Student: The target is a DUF177 domain-containing protein from Paenibacillus.

Target sequence: MMRLHLKDLVQKGHAVQLQEDMPLDAAFAGRSDIVAHGPVHVELHAQHEDGIVKVGGTLAVDLELSCSRCLSHVRQKLELPFQEGFALQPVAGADPEEDIHVVNEDTVELAPFIEENVVVGLPYISLCQDDCQGLCPVCGANRNQHDCGCKQEKIDPRLAGLADFFKEQ

Starting binder: SREAQMYLIRRLMKQLRLQVEMAIEKSGKSEEEKERARRRKKNFLEKLKAIFEAIKGSEERLQAFIKVLYILLQPKRFRELMRELMQ

The predicted pose of the binder on its target:
Amino acid sequence: MMRLHLKDLVQKGHAVQLQEDMPLDAAFAGRSDIVAHGPVHVELHAQHEDGIVKVGGTLAVDLELSCSRCLSHVRQKLELPFQEGFALQPVAGADPEEDIHVVNEDTVELAPFIEENVVVGLPYISLCQDDCQGLCPVCGANRNQHDCGCKQEKIDPRLAGLADFFKEQ
Amino acid sequence: SREAQMYLIRRLMKQLRLQVEMAIEKSGKSEEEKERARRRKKNFLEKLKAIFEAIKGSEERLQAFIKVLYILLQPKRFRELMRELMQ
Repeated sequence: MMRLHLKDLVQKGHAVQLQEDMPLDAAFAGRSDIVAHGPVHVELHAQHEDGIVKVGGTLAVDLELSCSRCLSHVRQKLELPFQEGFALQPVAGADPEEDIHVVNEDTVELAPFIEENVVVGLPYISLCQDDCQGLCPVCGANRNQHDCGCKQEKIDPRLAGLADFFKEQ
Repeated sequence: SREAQMYLIRRLMKQLRLQVEMAIEKSGKSEEEKERARRRKKNFLEKLKAIFEAIKGSEERLQAFIKVLYILLQPKRFRELMRELMQ
């Protein structure tokens, strides 16, 4: 469990290193384009500075993604920076854009914050390559590998079946 | 909602800043080059913040800004941004 003893860090002024592999399945559950994920490798350091316990480091996870355009699977190593601040009382003059979490307990669980940072840091759209051409809507060919030559027409799939039926030779 | 949009924007802008900072530190460039990139990063982020402040009264414009932030975090656009910051 990734837990910080804030009061201890404030009083003693030492640095703490935290390293753990966390499943965090919930961070990935809303993304159907994430086919599989490894554990989230968490490497953090925490130290008190001027009334704020600053927690920084990196989150790393191996992902298997389904490309949003051609549906091929690709593997990606995701590395995210982590930076959060915690205080036992409000800090006057703190930068309001740095979301300093004021807590009223001597300890804080980091898992929810790690989960949120993973969720926010996931790629917005999963692509096998930057310029993926996708699948042909007519024949289903992967246009990155083949030029199928099909013409691109707007066809409702339900109507496409009817159009074929009514096309006589 | 506007509240959810503004929260997401703050978190996305933080993520963008942190990823740029990490890319600068991992760049292998000289300390002089890194410091120039940090100044350019600061100027770029201040421009984004000014845009956000100007548009935060409109849900439509906030939604467009969220899309811009996501695009900047996509690998292709992020590499282009870093190229400009590090030149």

Tutor: The structures and binding effects are all computed rather than measured, so they may be mistaken.

Student: The binder's Leu18 rests against the target's Pro81 and Gln83. With Leu18Ala, would you predict a stronger or weaker binder?

Tutor: Weaker. Alanine keeps Pro81 but loses Gln83, probably because it is too short to span both. Small gains elsewhere don't compensate, so the starting design remains the incumbent.

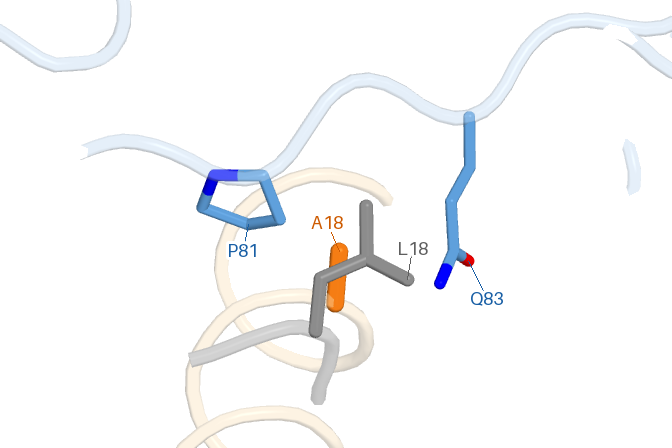
Leu18Ala beside the target's Pro81 and Gln83, with the old side chain gray, the new one orange and target residues blue. Throughout, dashed lines are the polar contacts of just the one model drawn; some don't hold up in repeat predictions, and the text doesn't count them.

Student: Binder Gln15 only grazes the target's Leu80, Pro81, Asn117 and Val120. Is predicted binding enhanced by Gln15Met?

Tutor: Yes, enhanced. Methionine settles against Pro81, Asn117, Val120 and Gly121. A flexible, nonpolar chain likely suits this largely hydrophobic patch better than an amide does. This mutant becomes the incumbent.

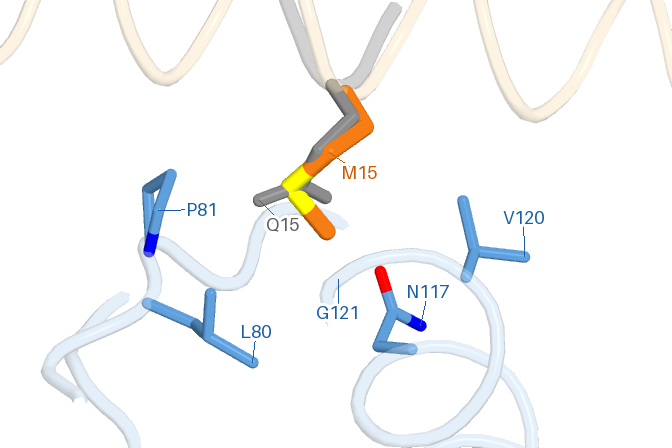
Gln15Met with target Leu80, Pro81, Asn117, Val120 and Gly121.

Student: In the binder, Tyr7 hydrogen-bonds to Glu116 and lies against it, Met22 touches Pro81, and Lys49 pairs with Glu97. What's Tyr7Lys/Met22Ala/Lys49Glu likely to do to binding?

Tutor: Likely diminish it greatly. Positions 7 and 22 lose their hold, Glu49 puts a negative charge near the target's Glu97, and the binder's Arg10 loses its salt bridge to Asp99. Repulsion and lost packing could both contribute.

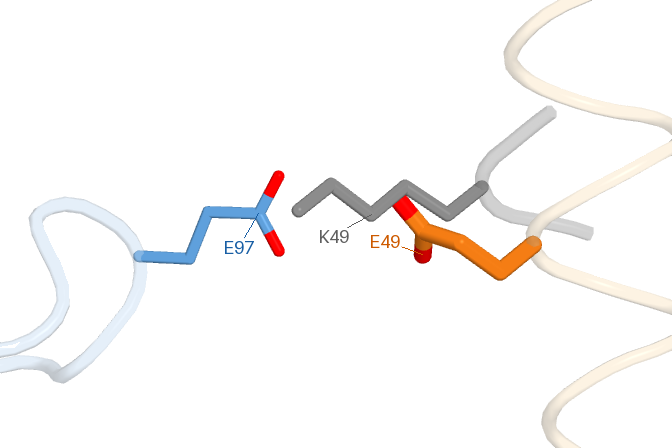
Lys49Glu beside target Glu97.

Student: Binder Arg11 forms salt bridges with Glu84, Asp99 and Glu116, Lys26 forms one with Glu79, and Tyr7 bonds to Glu116. Is predicted binding gained or reduced with Tyr7Phe/Arg11Phe/Lys26Thr?

Tutor: Sharply reduced, with no reliable placement on the target. The mutations remove a hydroxyl and positive charges that all faced acidic residues, a plausible cause, though their effects can't be separated.

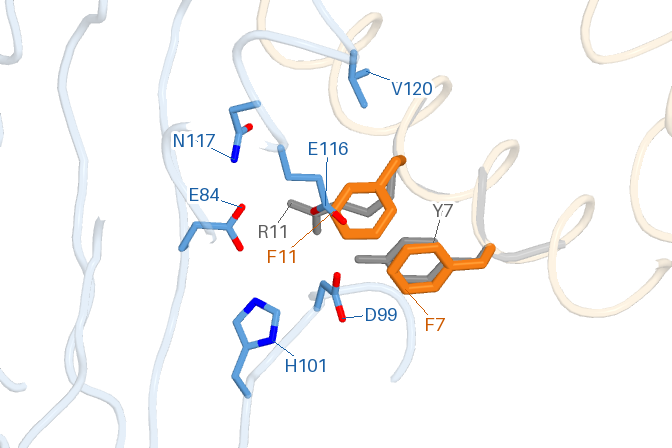
Arg11Phe and Tyr7Phe laid onto the earlier pose, near target Glu84, Asp99 and Glu116.

Student: Our Leu12 touches the target's Val120, Leu18 covers Pro81 and Gln83, and Lys26 pairs with Glu79. What verdict do the predictions give Leu12Glu/Leu18Tyr/Lys26Val?

Tutor: Very unfavourable; binding goes down, and the docking is again uncertain. A charge beside valine, a bulky ring at 18 and the loss of the Glu79 partner are all suspects.

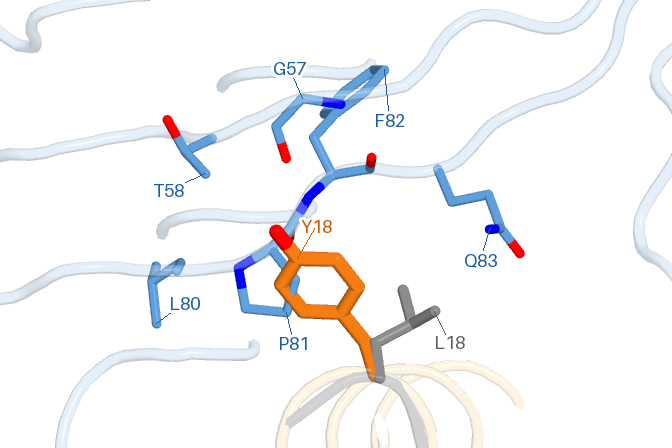
Leu18Tyr laid onto the earlier pose, near target Pro81, Phe82 and Gln83.

Student: Binder Arg17 pairs with Glu98, while Leu18 and Met22 share Pro81. Statement: Arg17Glu/Leu18Tyr/Met22Phe would impair recognition of the target. True?

Tutor: True, recognition is predicted to suffer badly, and no convincing complex emerges. Glu17 could repel the target's Glu98, and the rings might crowd the strand carrying Pro81. The incumbent stays.

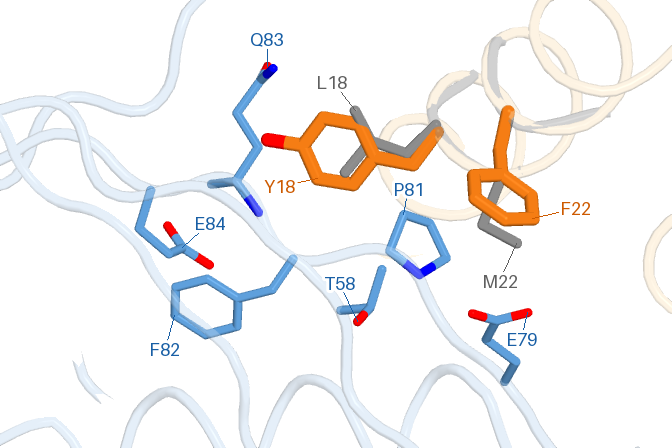
Leu18Tyr and Met22Phe laid onto the earlier pose, near target Glu79, Pro81 and Gln83.

Student: Binder Lys14 bonds to the Gln83 backbone and pairs with Glu84, Arg17 pairs with Glu98, and Lys76 leans on Asp130. Would you expect Lys14Asn/Arg17Lys/Lys76Ser to bind more strongly or more weakly?

Tutor: More weakly, by prediction. Ser76 still touches Asp130, but Asn14 merely brushes Gln83 and Lys17 finds no lasting partner. The lost salt bridges are the likely cost, and keeping the charge at 17 doesn't preserve its contact.

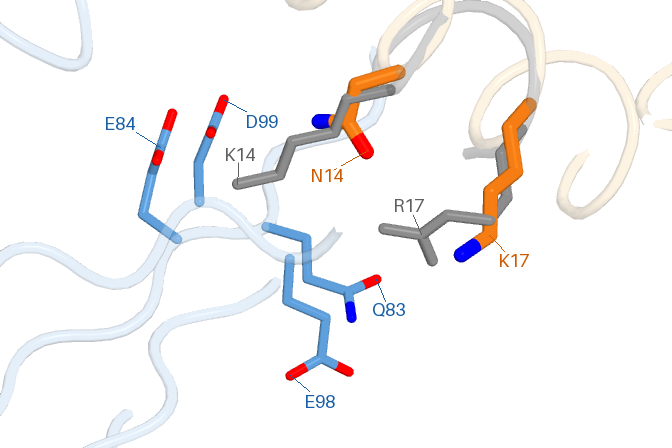
Lys14Asn and Arg17Lys with target Gln83, Glu84, Glu98 and Asp99.

Student: Our Lys26 pairs with Glu79, and Lys76 sits against Asp130. Does Lys26Arg/Lys76Gly enhance modelled binding?

Tutor: Yes, and it becomes the incumbent. Arg26 keeps the salt bridge, and Gly76 hydrogen-bonds to Asp130 through its backbone, although some packing elsewhere loosens. Arginine's broad charged tip or glycine's flexibility could be responsible.

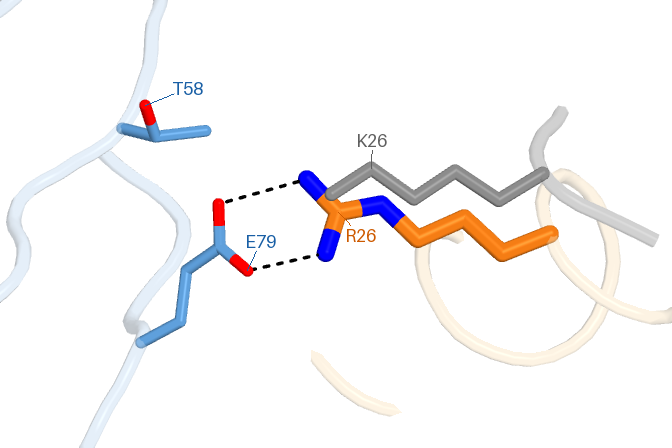
Lys26Arg with target Thr58 and Glu79.

Student: Binder Leu12 now just skims Val120, and Met22 touches Pro81. What's Leu12Ser/Met22Phe likely to do to binding?

Tutor: Likely nothing much, so the incumbent stays. Ser12 also skims Val120, and Phe22 spreads over Thr58, Glu79 and Pro81. The binder's Met15 gains Asn117 but loses Pro81, so gains and losses may cancel. A ring at 22 does appear tolerable.

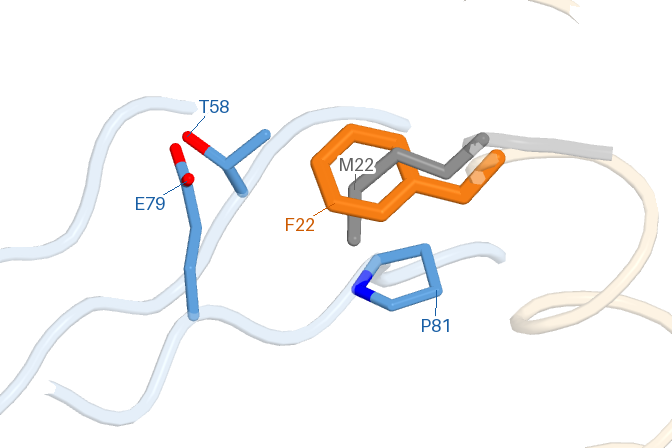
Leu12Ser/Met22Phe, showing position 22 with target Thr58, Glu79 and Pro81.

Student: Binder Met13 has no lasting contact, Tyr70 lies on Tyr124, and Gln74 bonds to the backbone of Tyr124 and Ile125. Is computed binding gained or reduced with Met13Leu/Tyr70Arg/Gln74Asn?

Tutor: Gained, giving a new incumbent. Leu13 stays out of contact, and Arg70 still lies on Tyr124, despite nearing the target's positive Arg31. Asn74 keeps the backbone bonds and packs against Tyr124. Elsewhere, the binder's Leu12 regains Val120 and Lys14 reaches the Glu98 backbone. The binder may sit more snugly, but no single mutation can be credited.

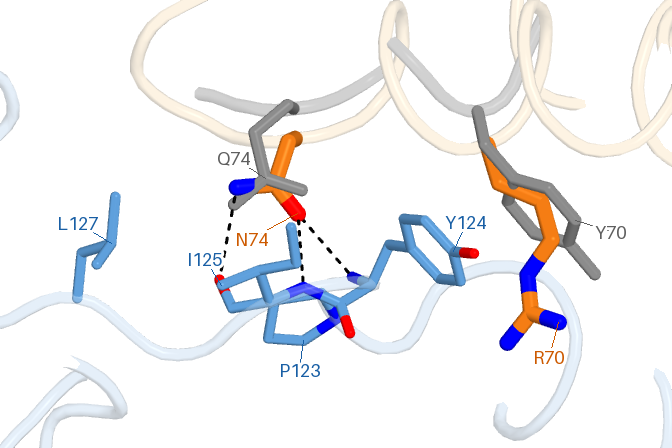
Gln74Asn and Tyr70Arg with target Pro123, Tyr124, Ile125 and Leu127.

Student: Asn43, Phe44 and Ala50, in the binder's second helix, make no persistent target contact. What verdict would you give Asn43Ala/Phe44Leu/Ala50Gly?

Tutor: Neutral; predicted binding is flat, and it isn't kept. The replacements don't engage the target either, which probably explains it, though our Lys14 loses its Glu98 bond.

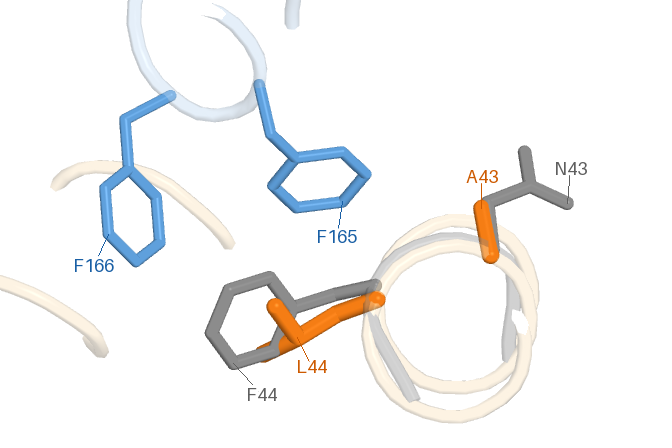
Phe44Leu and Asn43Ala, with the old binder laid onto the new pose, near target Phe165 and Phe166.

Student: Binder Arg11 bridges Glu84, Asp99 and Glu116, Gln19 touches Pro81, and Arg26 pairs with Glu79. Statement: Arg11Phe/Gln19Arg/Arg26His would impair recognition. True?

Tutor: True, severely so in the prediction. Phe11 lies against Glu116, Asn117 and Val120, and Arg19 adds a bond to the Gly121 backbone. But His26 loses Glu79, and salt bridges vanish at binder positions 11 and 17 too. The new contacts apparently can't replace those charge pairs.

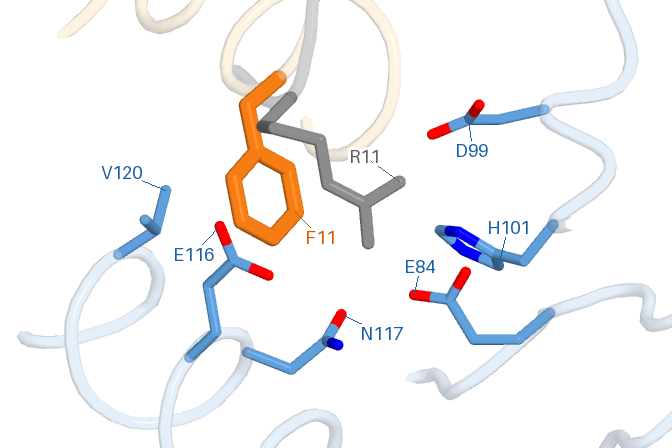
Arg11Phe with target Glu84, Asp99, Glu116, Asn117 and Val120.

Student: Our Leu18 still covers Pro81 and Gln83, and Arg26 holds Glu79. Would you call Leu18Lys/Arg26Tyr a stronger or weaker binder?

Tutor: Much weaker, as modelled. Lys18 keeps the packing and even hydrogen-bonds to Gln83, while Tyr26 comes away from the target. Losing Glu79 may be the cost, or partly burying lysine's charge.

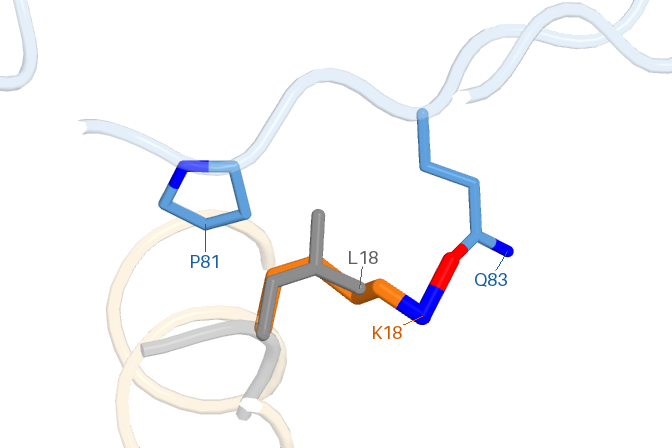
Leu18Lys with target Pro81 and Gln83.

Student: Binder Lys14 pairs with Glu84 and bonds to the Gln83 and Glu98 backbones. Asn74 bonds to the Tyr124 and Ile125 backbones, and Pro75 grazes Gln76 and Pro123. Is predicted binding enhanced by Lys14Arg/Asn74His/Pro75Tyr?

Tutor: No, greatly diminished. Arg14 keeps the Gln83 bond but pairs with Glu98 instead of Glu84. His74 retains only Ile125, and Tyr75 makes no stable contact. Removing proline might also unsettle the start of the binder's fourth helix.

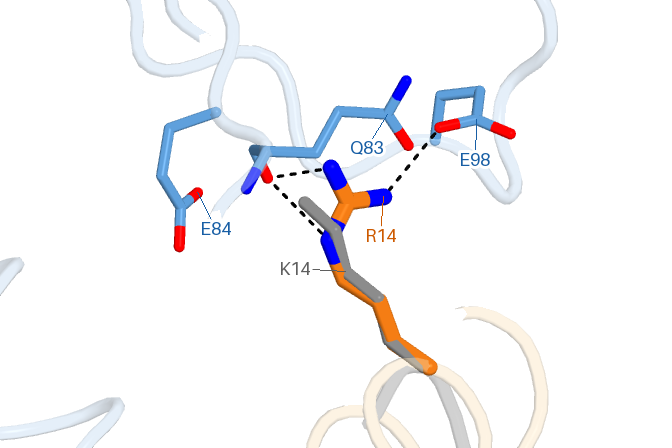
Lys14Arg with target Gln83, Glu84 and Glu98.

Student: Our Arg11 sits among Glu84, Asp99 and Glu116, and Lys49 pairs with Glu97. What's Arg11Glu/Lys49Arg likely to do to binding?

Tutor: Likely diminish it. Glu11 touches Val120 but faces like charges on Asp99 and Glu116, Arg49 doesn't hold Glu97, and our Arg17 loses Glu98. Repulsion and broken salt bridges probably both count. The incumbent stands.

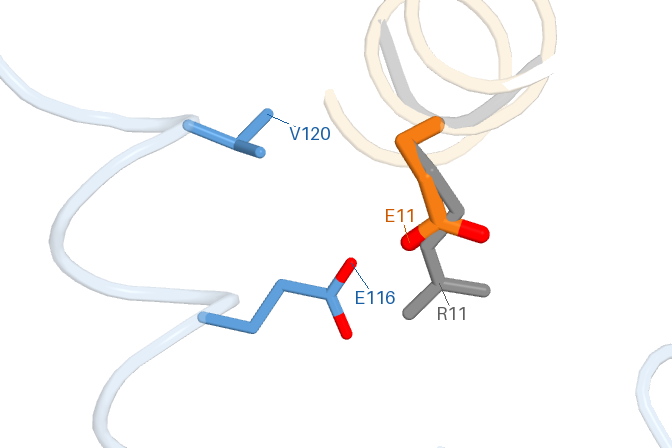
Arg11Glu, with the old binder laid onto the new pose, near target Glu116 and Val120.

Student: Binder Lys34 and Gln63 have no regular target partner. Is predicted binding gained or reduced with Lys34Gln/Gln63Glu?

Tutor: Neither; it's about unchanged and isn't carried forward. Our Lys14 loses its Glu98 bond, but both new residues stay off the interface, where charge changes seem to matter little.

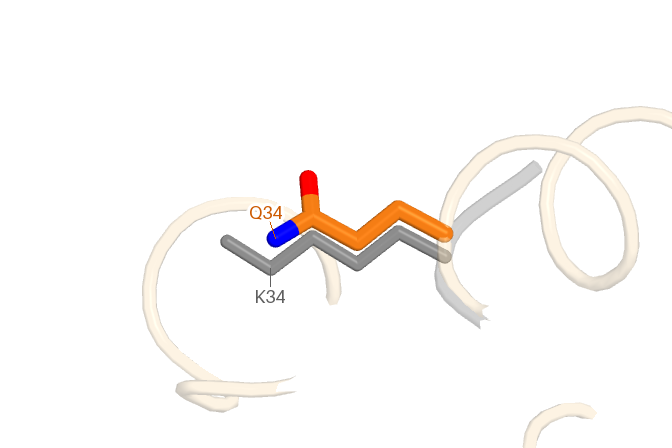
Lys34Gln, with no target residue close enough to draw.

Student: Which design comes out best overall?

Tutor: The incumbent, carrying Gln15Met, Lys26Arg/Lys76Gly and Met13Leu/Tyr70Arg/Gln74Asn. It is predicted to bind far better than the start, with a confidently modelled interface.

Final sequence: SREAQMYLIRRLLKMLRLQVEMAIERSGKSEEEKERARRRKKNFLEKLKAIFEAIKGSEERLQAFIKVLRILLNPGRFRELMRELMQ

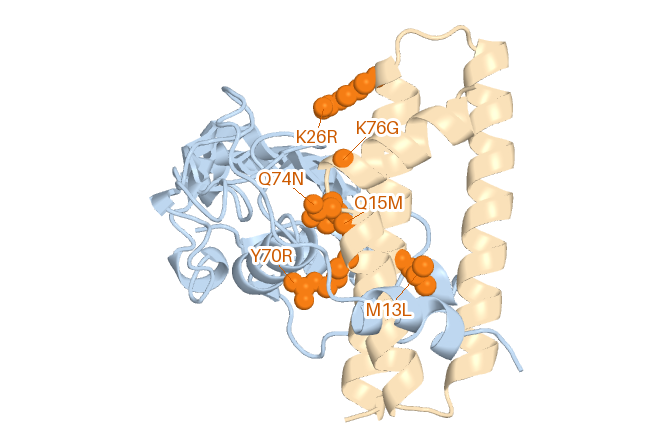
The final complex, with the target pale blue, the binder pale orange and side chains that differ from the start as orange spheres.

Student: What does this target want from a binder?

Tutor: The predictions favor a first helix that combines positive charges with nonpolar packing. Binder Arg10, Arg11, Lys14, Arg17 and Arg26 meet the target's Glu79, Glu84, Glu98, Asp99 and Glu116. Tyr7 adds a hydrogen bond to Glu116, and Lys49, on the next helix, pairs with Glu97.

For packing, they favor methionine at binder position 15 against the Pro81 and Val120 patch, leucine at 18 across Pro81 and Gln83, and a sizeable nonpolar residue at 22. Further along, a small amide at 74 bonds to the target's Tyr124 and Ile125 backbone, Arg70 and Ile71 lie against Tyr124, and Arg79 pairs with Asp130.

They disfavor shrinking Leu18 to alanine, placing acids opposite the target's acids, and trading salt bridges for rings. Even lysine and arginine aren't always interchangeable, since swaps at 14, 17 and 49 lose the original pairing. Only Leu18Ala and Gln15Met are tested alone, so the other preferences are inferred from combined mutations and modelled contacts.